# Side-chain replacements in a minibinder against a PTS EIIB domain

The surface covered by the binder belongs to a bacterial PTS EIIB type-4 domain-containing protein. It consists largely of loops, with a stretch of helix and two strand residues, and mixes nonpolar and charged side chains. The 63-residue binder lays two helices across it. All structures and effects described here come from computation, not experiment.

Target: MSLVLIRIDDRLIHGQVTVGWGSFLNPDRILLVSDEIAENEWEKELYQSCVPFNIAVSILSTDETIRVLTEKTFENERVIILVESPSVIVELVKRGASLHQVNIGGMHYRENKKKILPYVYVDEQDIQNFYFLEEHNIELICQDLPQAKKENLSELLIK

Starting binder: MTLEELYFKAQMIYGLGEDFLDDYEMMLLADGEDRKEDAEYYGERAEFTLKQMEEYIEEVKKF

This is the structural model for those sequences.
């Protein structure tokens, strides 16, 4: 499997992913990784119906995702991994996933979170999770659309 | 353009429409909370999304 994008987006599957990144990267599959959604049959069906017919969707738990990555189930596919928060990526890394770059595409405004960018707001837990990922040599790139300016999150966090 | 390709482009227009509404709502919320930089950002994204929708619509109209 070729991981063409590993993206944090708290809106999960929407047009920036399917149209924006989909047209740019030509993925075969989106892996939506969420323990909560993976256990909810109705939610899985909703997300499966939101994607153009030429892109397959798999909604997986973290356990299932580790098995897919280890067993190389989608060996010949171009794959986008999509998660709702940094904590999901941290769990995958703790369980042995080898990742090199993570895209931060959406961590939107919430009261009590610190603004980094208009589309990136963080709390202390998010910051701790980002530091963990950096310690594992994972580059953190903020970019909501393929044509937008790339911004290095590590640099933004020390400002 | 095949019927399958037409259906694909319709799905793209639909998805961009959802993004446009989301960005527009975020712009209105940010403006109402006096978060001016956020409101400008979401307004620019909504405008970009609308432009992408127009491109797909023009392709569909040529069918």

Each step makes one replacement in the parent sequence, the best design up to that point, and is judged against it.

## Met26Arg

The predicted verdict on Met26Arg is a large gain. In the binder's first helix, methionine has no stable contact, whereas arginine lies against target His108, despite approaching the like charge of target Arg11. Elsewhere, binder Asp22 gains a salt bridge to Arg11, and binder Tyr42 and Thr49 gain hydrogen bonds to target His108 and Gln16, respectively. Binder Tyr41 stops packing against target Asp144. The added contacts plausibly outweigh the repulsion, and Arg26 enters the parent sequence.

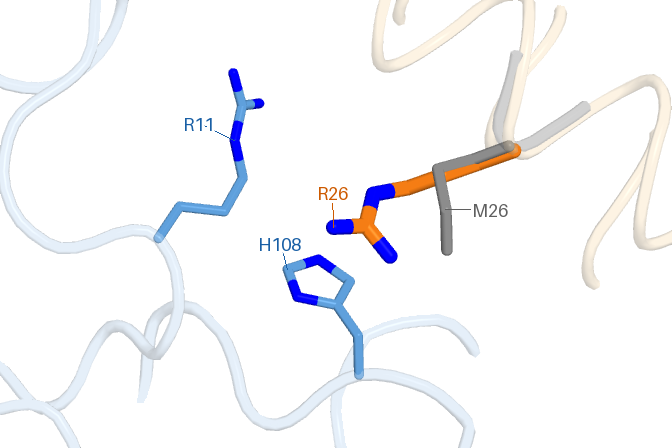
Met26Arg beside target Arg11 and His108, with the old side chain gray, the new one orange and target residues blue. Dashes in these pictures mark polar contacts in a single prediction; the description keeps to bonds found in a majority of the models.

## Phe48Val

Predicted affinity decreases with Phe48Val. The ring, on the second helix, rests on target Leu145, and valine appears too short to reach it. The hydrogen bonds just gained by binder Tyr42 and Thr49 also disappear, as does the packing of binder Asp19 against target His14. Phe48 stays.

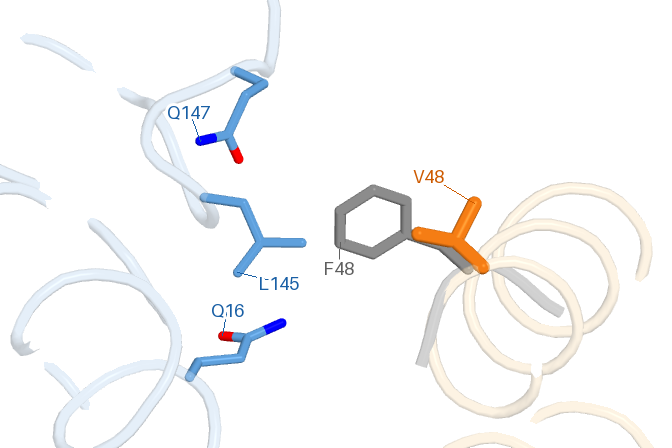
Phe48Val with target Gln16, Leu145 and Gln147.

## Phe8Leu

With Phe8Leu, the modelled interface is likely better than the parent's. Both side chains pack from the first helix against target Pro52, Phe53 and Asn54, so this loop does not seem to require an aromatic partner. The smaller leucine may let the binder settle differently, since binder Tyr56 gains a hydrogen bond to target Ser23. Leu8 joins Arg26 in the parent sequence.

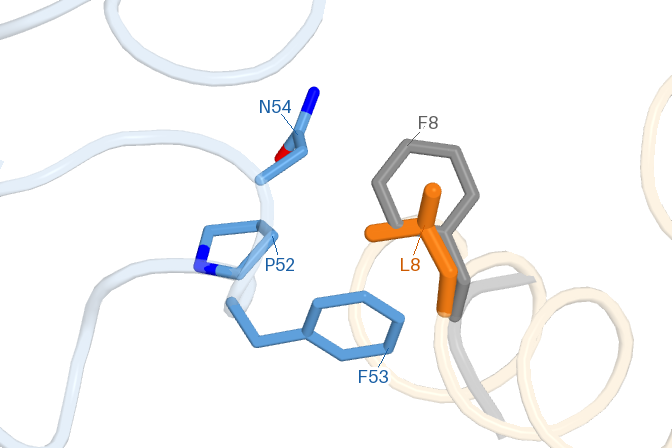
Phe8Leu with target Pro52, Phe53 and Asn54.

## Met12Glu

Met12Glu brings no appreciable change in predicted binding. Glutamate keeps this first-helix position's contact with target Val19 and adds target Pro52, presumably through its methylene groups. Possibly offsetting this, binder Tyr56 loses its hydrogen bond and binder Asp19 no longer packs against target Gln16. The parent keeps methionine.

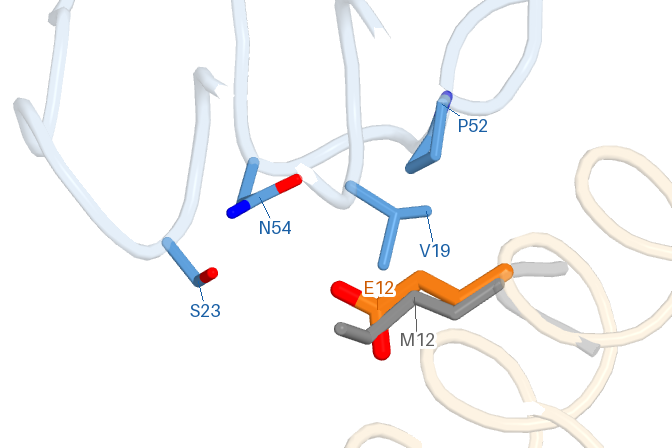
Met12Glu with target Val19, Ser23, Pro52 and Asn54.

## Gly15Leu

For Gly15Leu, the computed verdict is neutral. The binder's first-helix glycine only grazes the target's Gly15, while leucine reaches target Val19, Val51 and Pro52. Binder Asp23 gains a salt bridge to target Arg11, and binder Asp19 loses its packing against target Gln16. The contacts do not explain why the extra nonpolar packing brings no benefit, and leucine is not adopted.

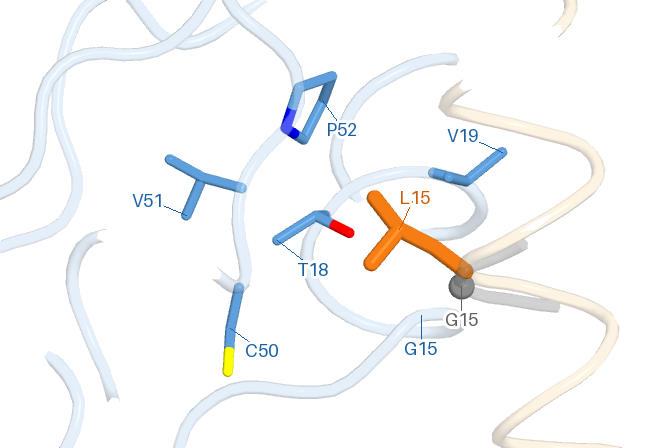
Gly15Leu with target Gly15, Thr18, Val19, Cys50, Val51 and Pro52.

## Asp19Ala

Affinity is predicted to fall with Asp19Ala. This first-helix aspartate forms a salt bridge with target Arg11 and hydrogen bonds with target His14 and the backbone of target Gly15 and Gln16. Alanine makes only glancing contacts. A carboxylate suits this cluster of hydrogen-bond donors in a way that a methyl group cannot, which probably explains the loss. Asp19 is retained.

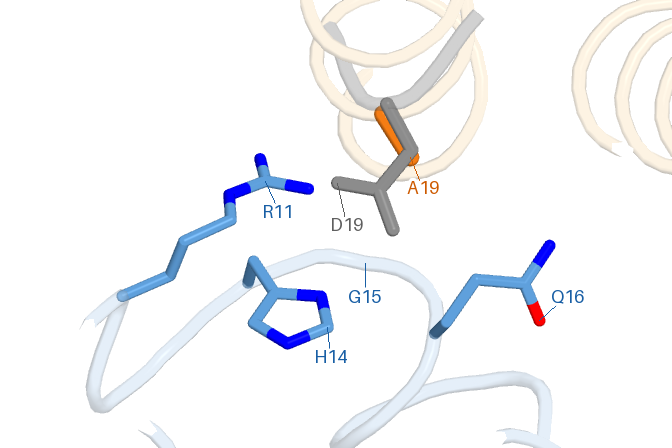
Asp19Ala with target Arg11, His14, Gly15 and Gln16.

## Arg35Lys

The modelled interaction after Arg35Lys is likely far worse than the parent's. Arginine, in the loop between the binder's helices, lies against target Tyr109. The lysine variant cannot be placed reliably on the target, so its contacts are unknown. Because both residues are positive, the difference may lie in arginine's flat guanidinium group, which packs well against aromatic rings. Arginine stays.

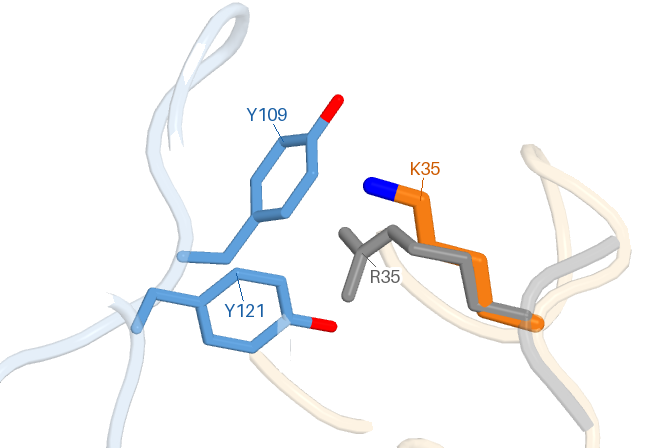
Arg35Lys laid onto the parent's pose, with target Tyr109 and Tyr121.

## Arg45Ala

Arg45Ala gives a weaker predicted binder. From the second helix, arginine pairs with target Asp144 and packs against target Leu145. Alanine does neither, suggesting that charge and reach are both useful. Elsewhere, the salt bridge to target Arg11 passes from binder Asp19 to Asp23, and binder Asp19 and Thr49 lose contacts with target Gln16. The replacement is discarded.

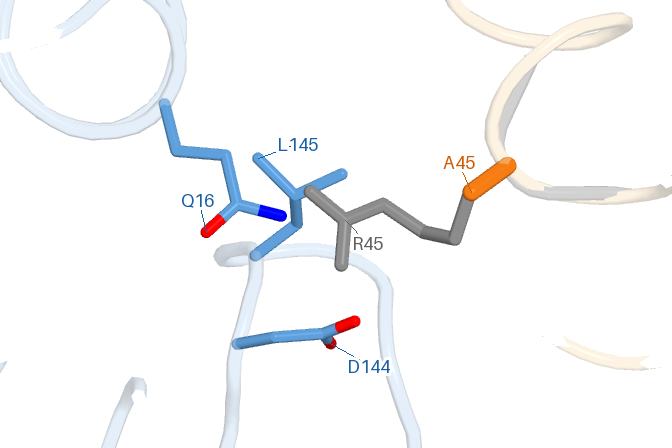
Arg45Ala with target Gln16, Asp144 and Leu145.

## Tyr56Gln

Tyr56Gln receives a neutral computed verdict. Tyrosine, late in the second helix, touches target Val19 and hydrogen-bonds to target Ser23, while glutamine has no lasting contact. Binder Asp23 gains a salt bridge to target Arg11, and binder Asp19 loses packing against target Gln16. The tyrosine's contacts seem dispensable, which cautions against crediting its hydrogen bond for the Phe8Leu gain. The parent is unchanged.

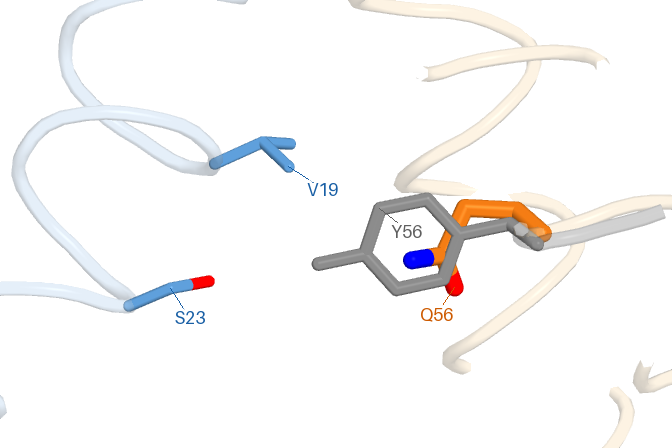
Tyr56Gln with target Val19 and Ser23.

## Asp38Ser

Expected affinity drops sharply with Asp38Ser. Near the start of the second helix, aspartate forms a salt bridge with target Lys115, hydrogen-bonds to target Tyr121 and rests against target Pro118. No dependable binding arrangement emerges for the variant. Serine, being shorter and uncharged, probably cannot serve both polar partners. Asp38 is kept.

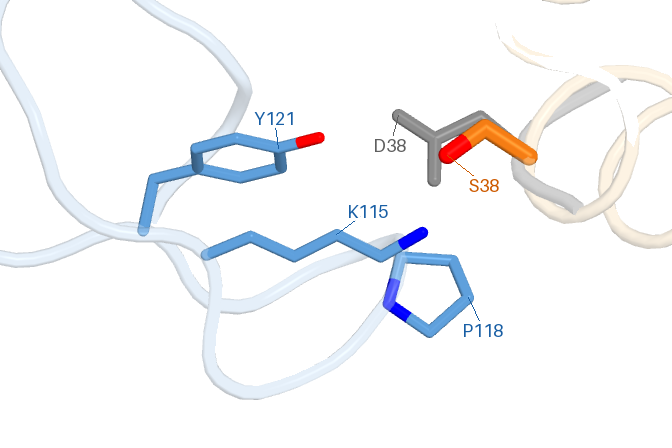
Asp38Ser laid onto the parent's pose, with target Lys115, Pro118 and Tyr121.

## Glu4Asp

The modelled interface with Glu4Asp is likely equal to the parent's. Either acid, near the beginning of the first helix, merely brushes target Phe53, so shortening the side chain appears to sacrifice little. Glutamate remains.

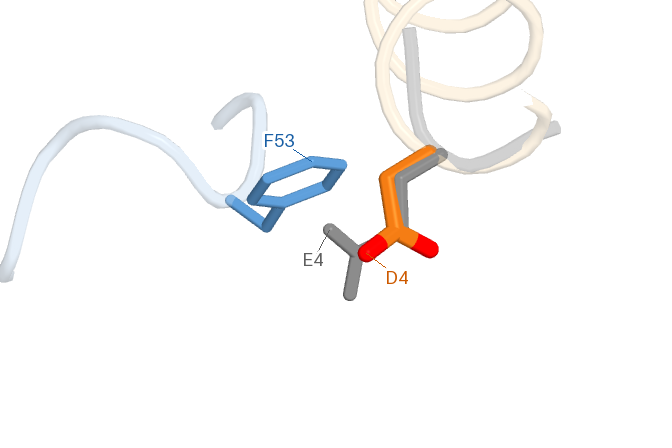
Glu4Asp with target Phe53.

## Glu37Phe

Glu37Phe yields a much poorer binder in the prediction. This second-helix glutamate joins binder Asp38 in pairing with target Lys115 and packing against target Pro118. The variant's position on the target is uncertain. A ring could in principle pack against proline, but it cannot replace the salt bridge, a plausible cause of the loss. The parent keeps glutamate.

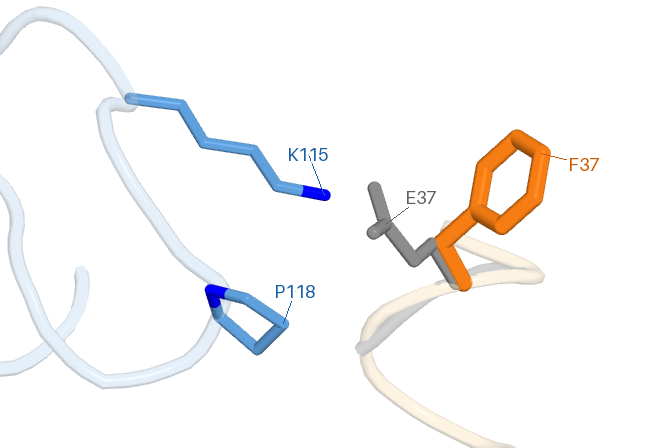
Glu37Phe laid onto the parent's pose, with target Lys115 and Pro118.

## Gln11Met

The prediction for Gln11Met is neutral. Both side chains pack from the first helix against target Pro52, but only glutamine hydrogen-bonds to the backbone of target Phe53. That bond may add little, or methionine's nonpolar surface may compensate for it. Gln11 stays.

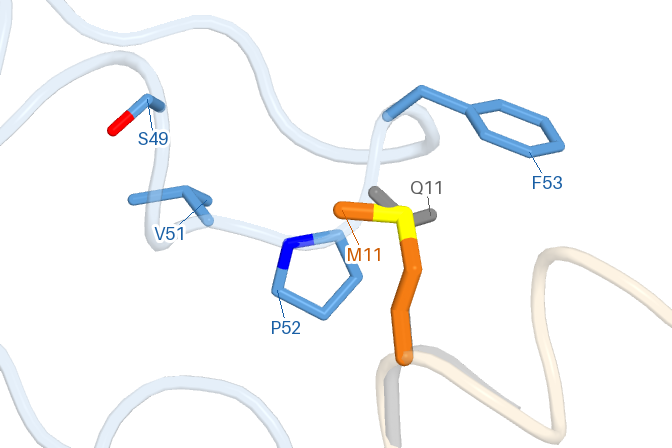
Gln11Met with target Ser49, Val51, Pro52 and Phe53.

## Glu37Leu

Predicted affinity decreases greatly following Glu37Leu. Again the glutamate that engages target Lys115 and Pro118 is removed, and no trustworthy complex is obtained. Since the smaller leucine fares like phenylalanine, the missing negative charge is a likelier explanation than ring bulk. Glu37 is retained.

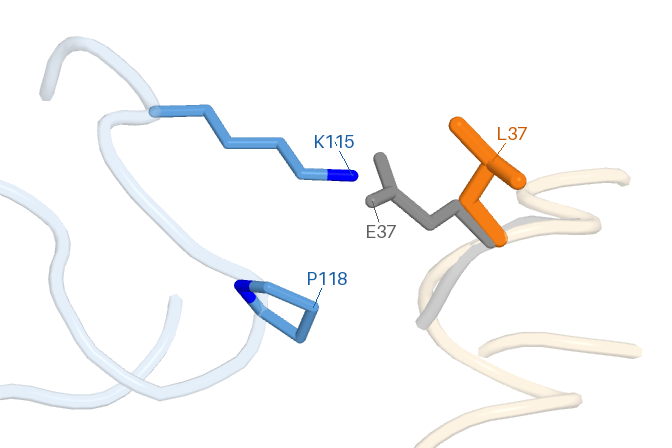
Glu37Leu laid onto the parent's pose, with target Lys115 and Pro118.

## Glu18Pro

With Glu18Pro, the computed interface is likely on a par with the parent's. Glutamate makes only marginal contact with target Arg11, and proline has no consistent partner. Binder Leu16 gains packing against target Gly15, while binder Asp19 loses it against target Gln16. Proline often disrupts helices, so its apparent tolerance in the first helix deserves caution. It is not carried forward.

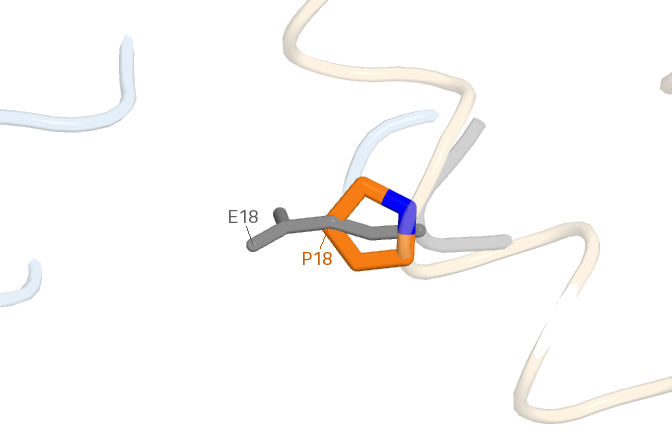
Glu18Pro, with no target residue close enough to be drawn.

## Leu16His

Leu16His makes a far weaker predicted binder. Histidine, like leucine, packs from the first helix against target Val19, but binder Leu8, Asp19 and Tyr42 lose packing against target Pro52, His14 and His108, respectively. These scattered losses suggest that the polar ring suits this nonpolar spot poorly and shifts the binder's seating. Leucine stays.

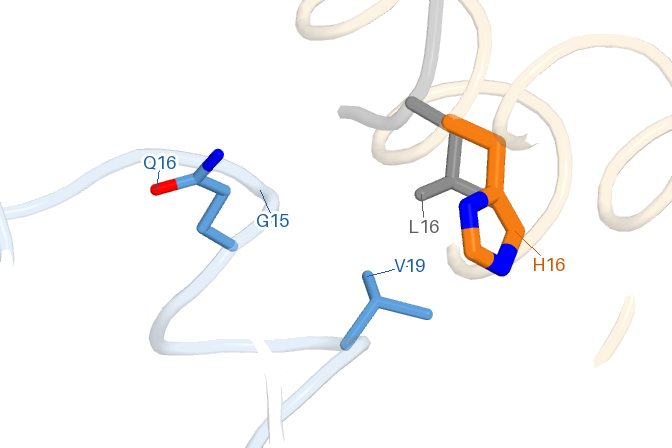
Leu16His with target Gly15, Gln16 and Val19.

## The resulting design

The best design carries Met26Arg and Phe8Leu. Its interface is modelled with confidence, and it is predicted to bind far better than the starting binder.

Final binder: MTLEELYLKAQMIYGLGEDFLDDYERMLLADGEDRKEDAEYYGERAEFTLKQMEEYIEEVKKF

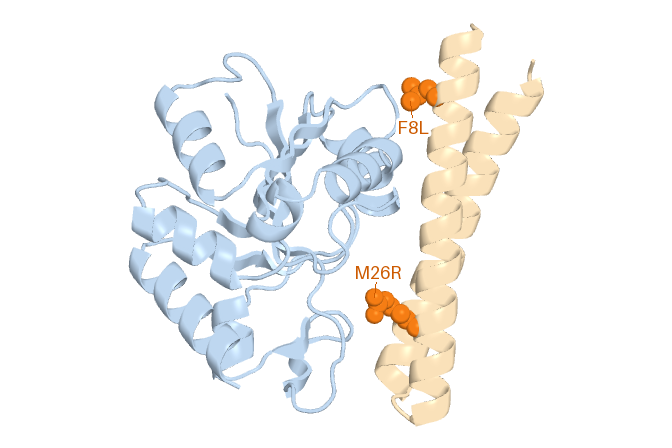
The final complex, with the target pale blue, the binder pale orange and the side chains at binder positions 8 and 26 as orange spheres.

## What the target wants from a binder

The predictions favor matched charges at several binder positions: Glu37 and Asp38 against target Lys115, Asp19 against target Arg11 and its neighboring hydrogen-bond donors, and Arg45 against target Asp144. They also favor arginine over lysine at binder position 35, beside target Tyr109, and over methionine at position 26, beside target His108.

Among the binder's nonpolar contacts, they favor leucine at position 8 against the target's Pro52–Asn54 loop, leucine at 16 against target Val19, and a large side chain such as phenylalanine at 48 against target Leu145. Binder positions 4, 11, 12, 15, 18 and 56 tolerate the replacement tried at each, without clear benefit.

The changes to avoid, by these predictions, are removing the charges at binder positions 19, 37, 38 and 45, shortening Phe48, and introducing histidine at 16 or lysine at 35.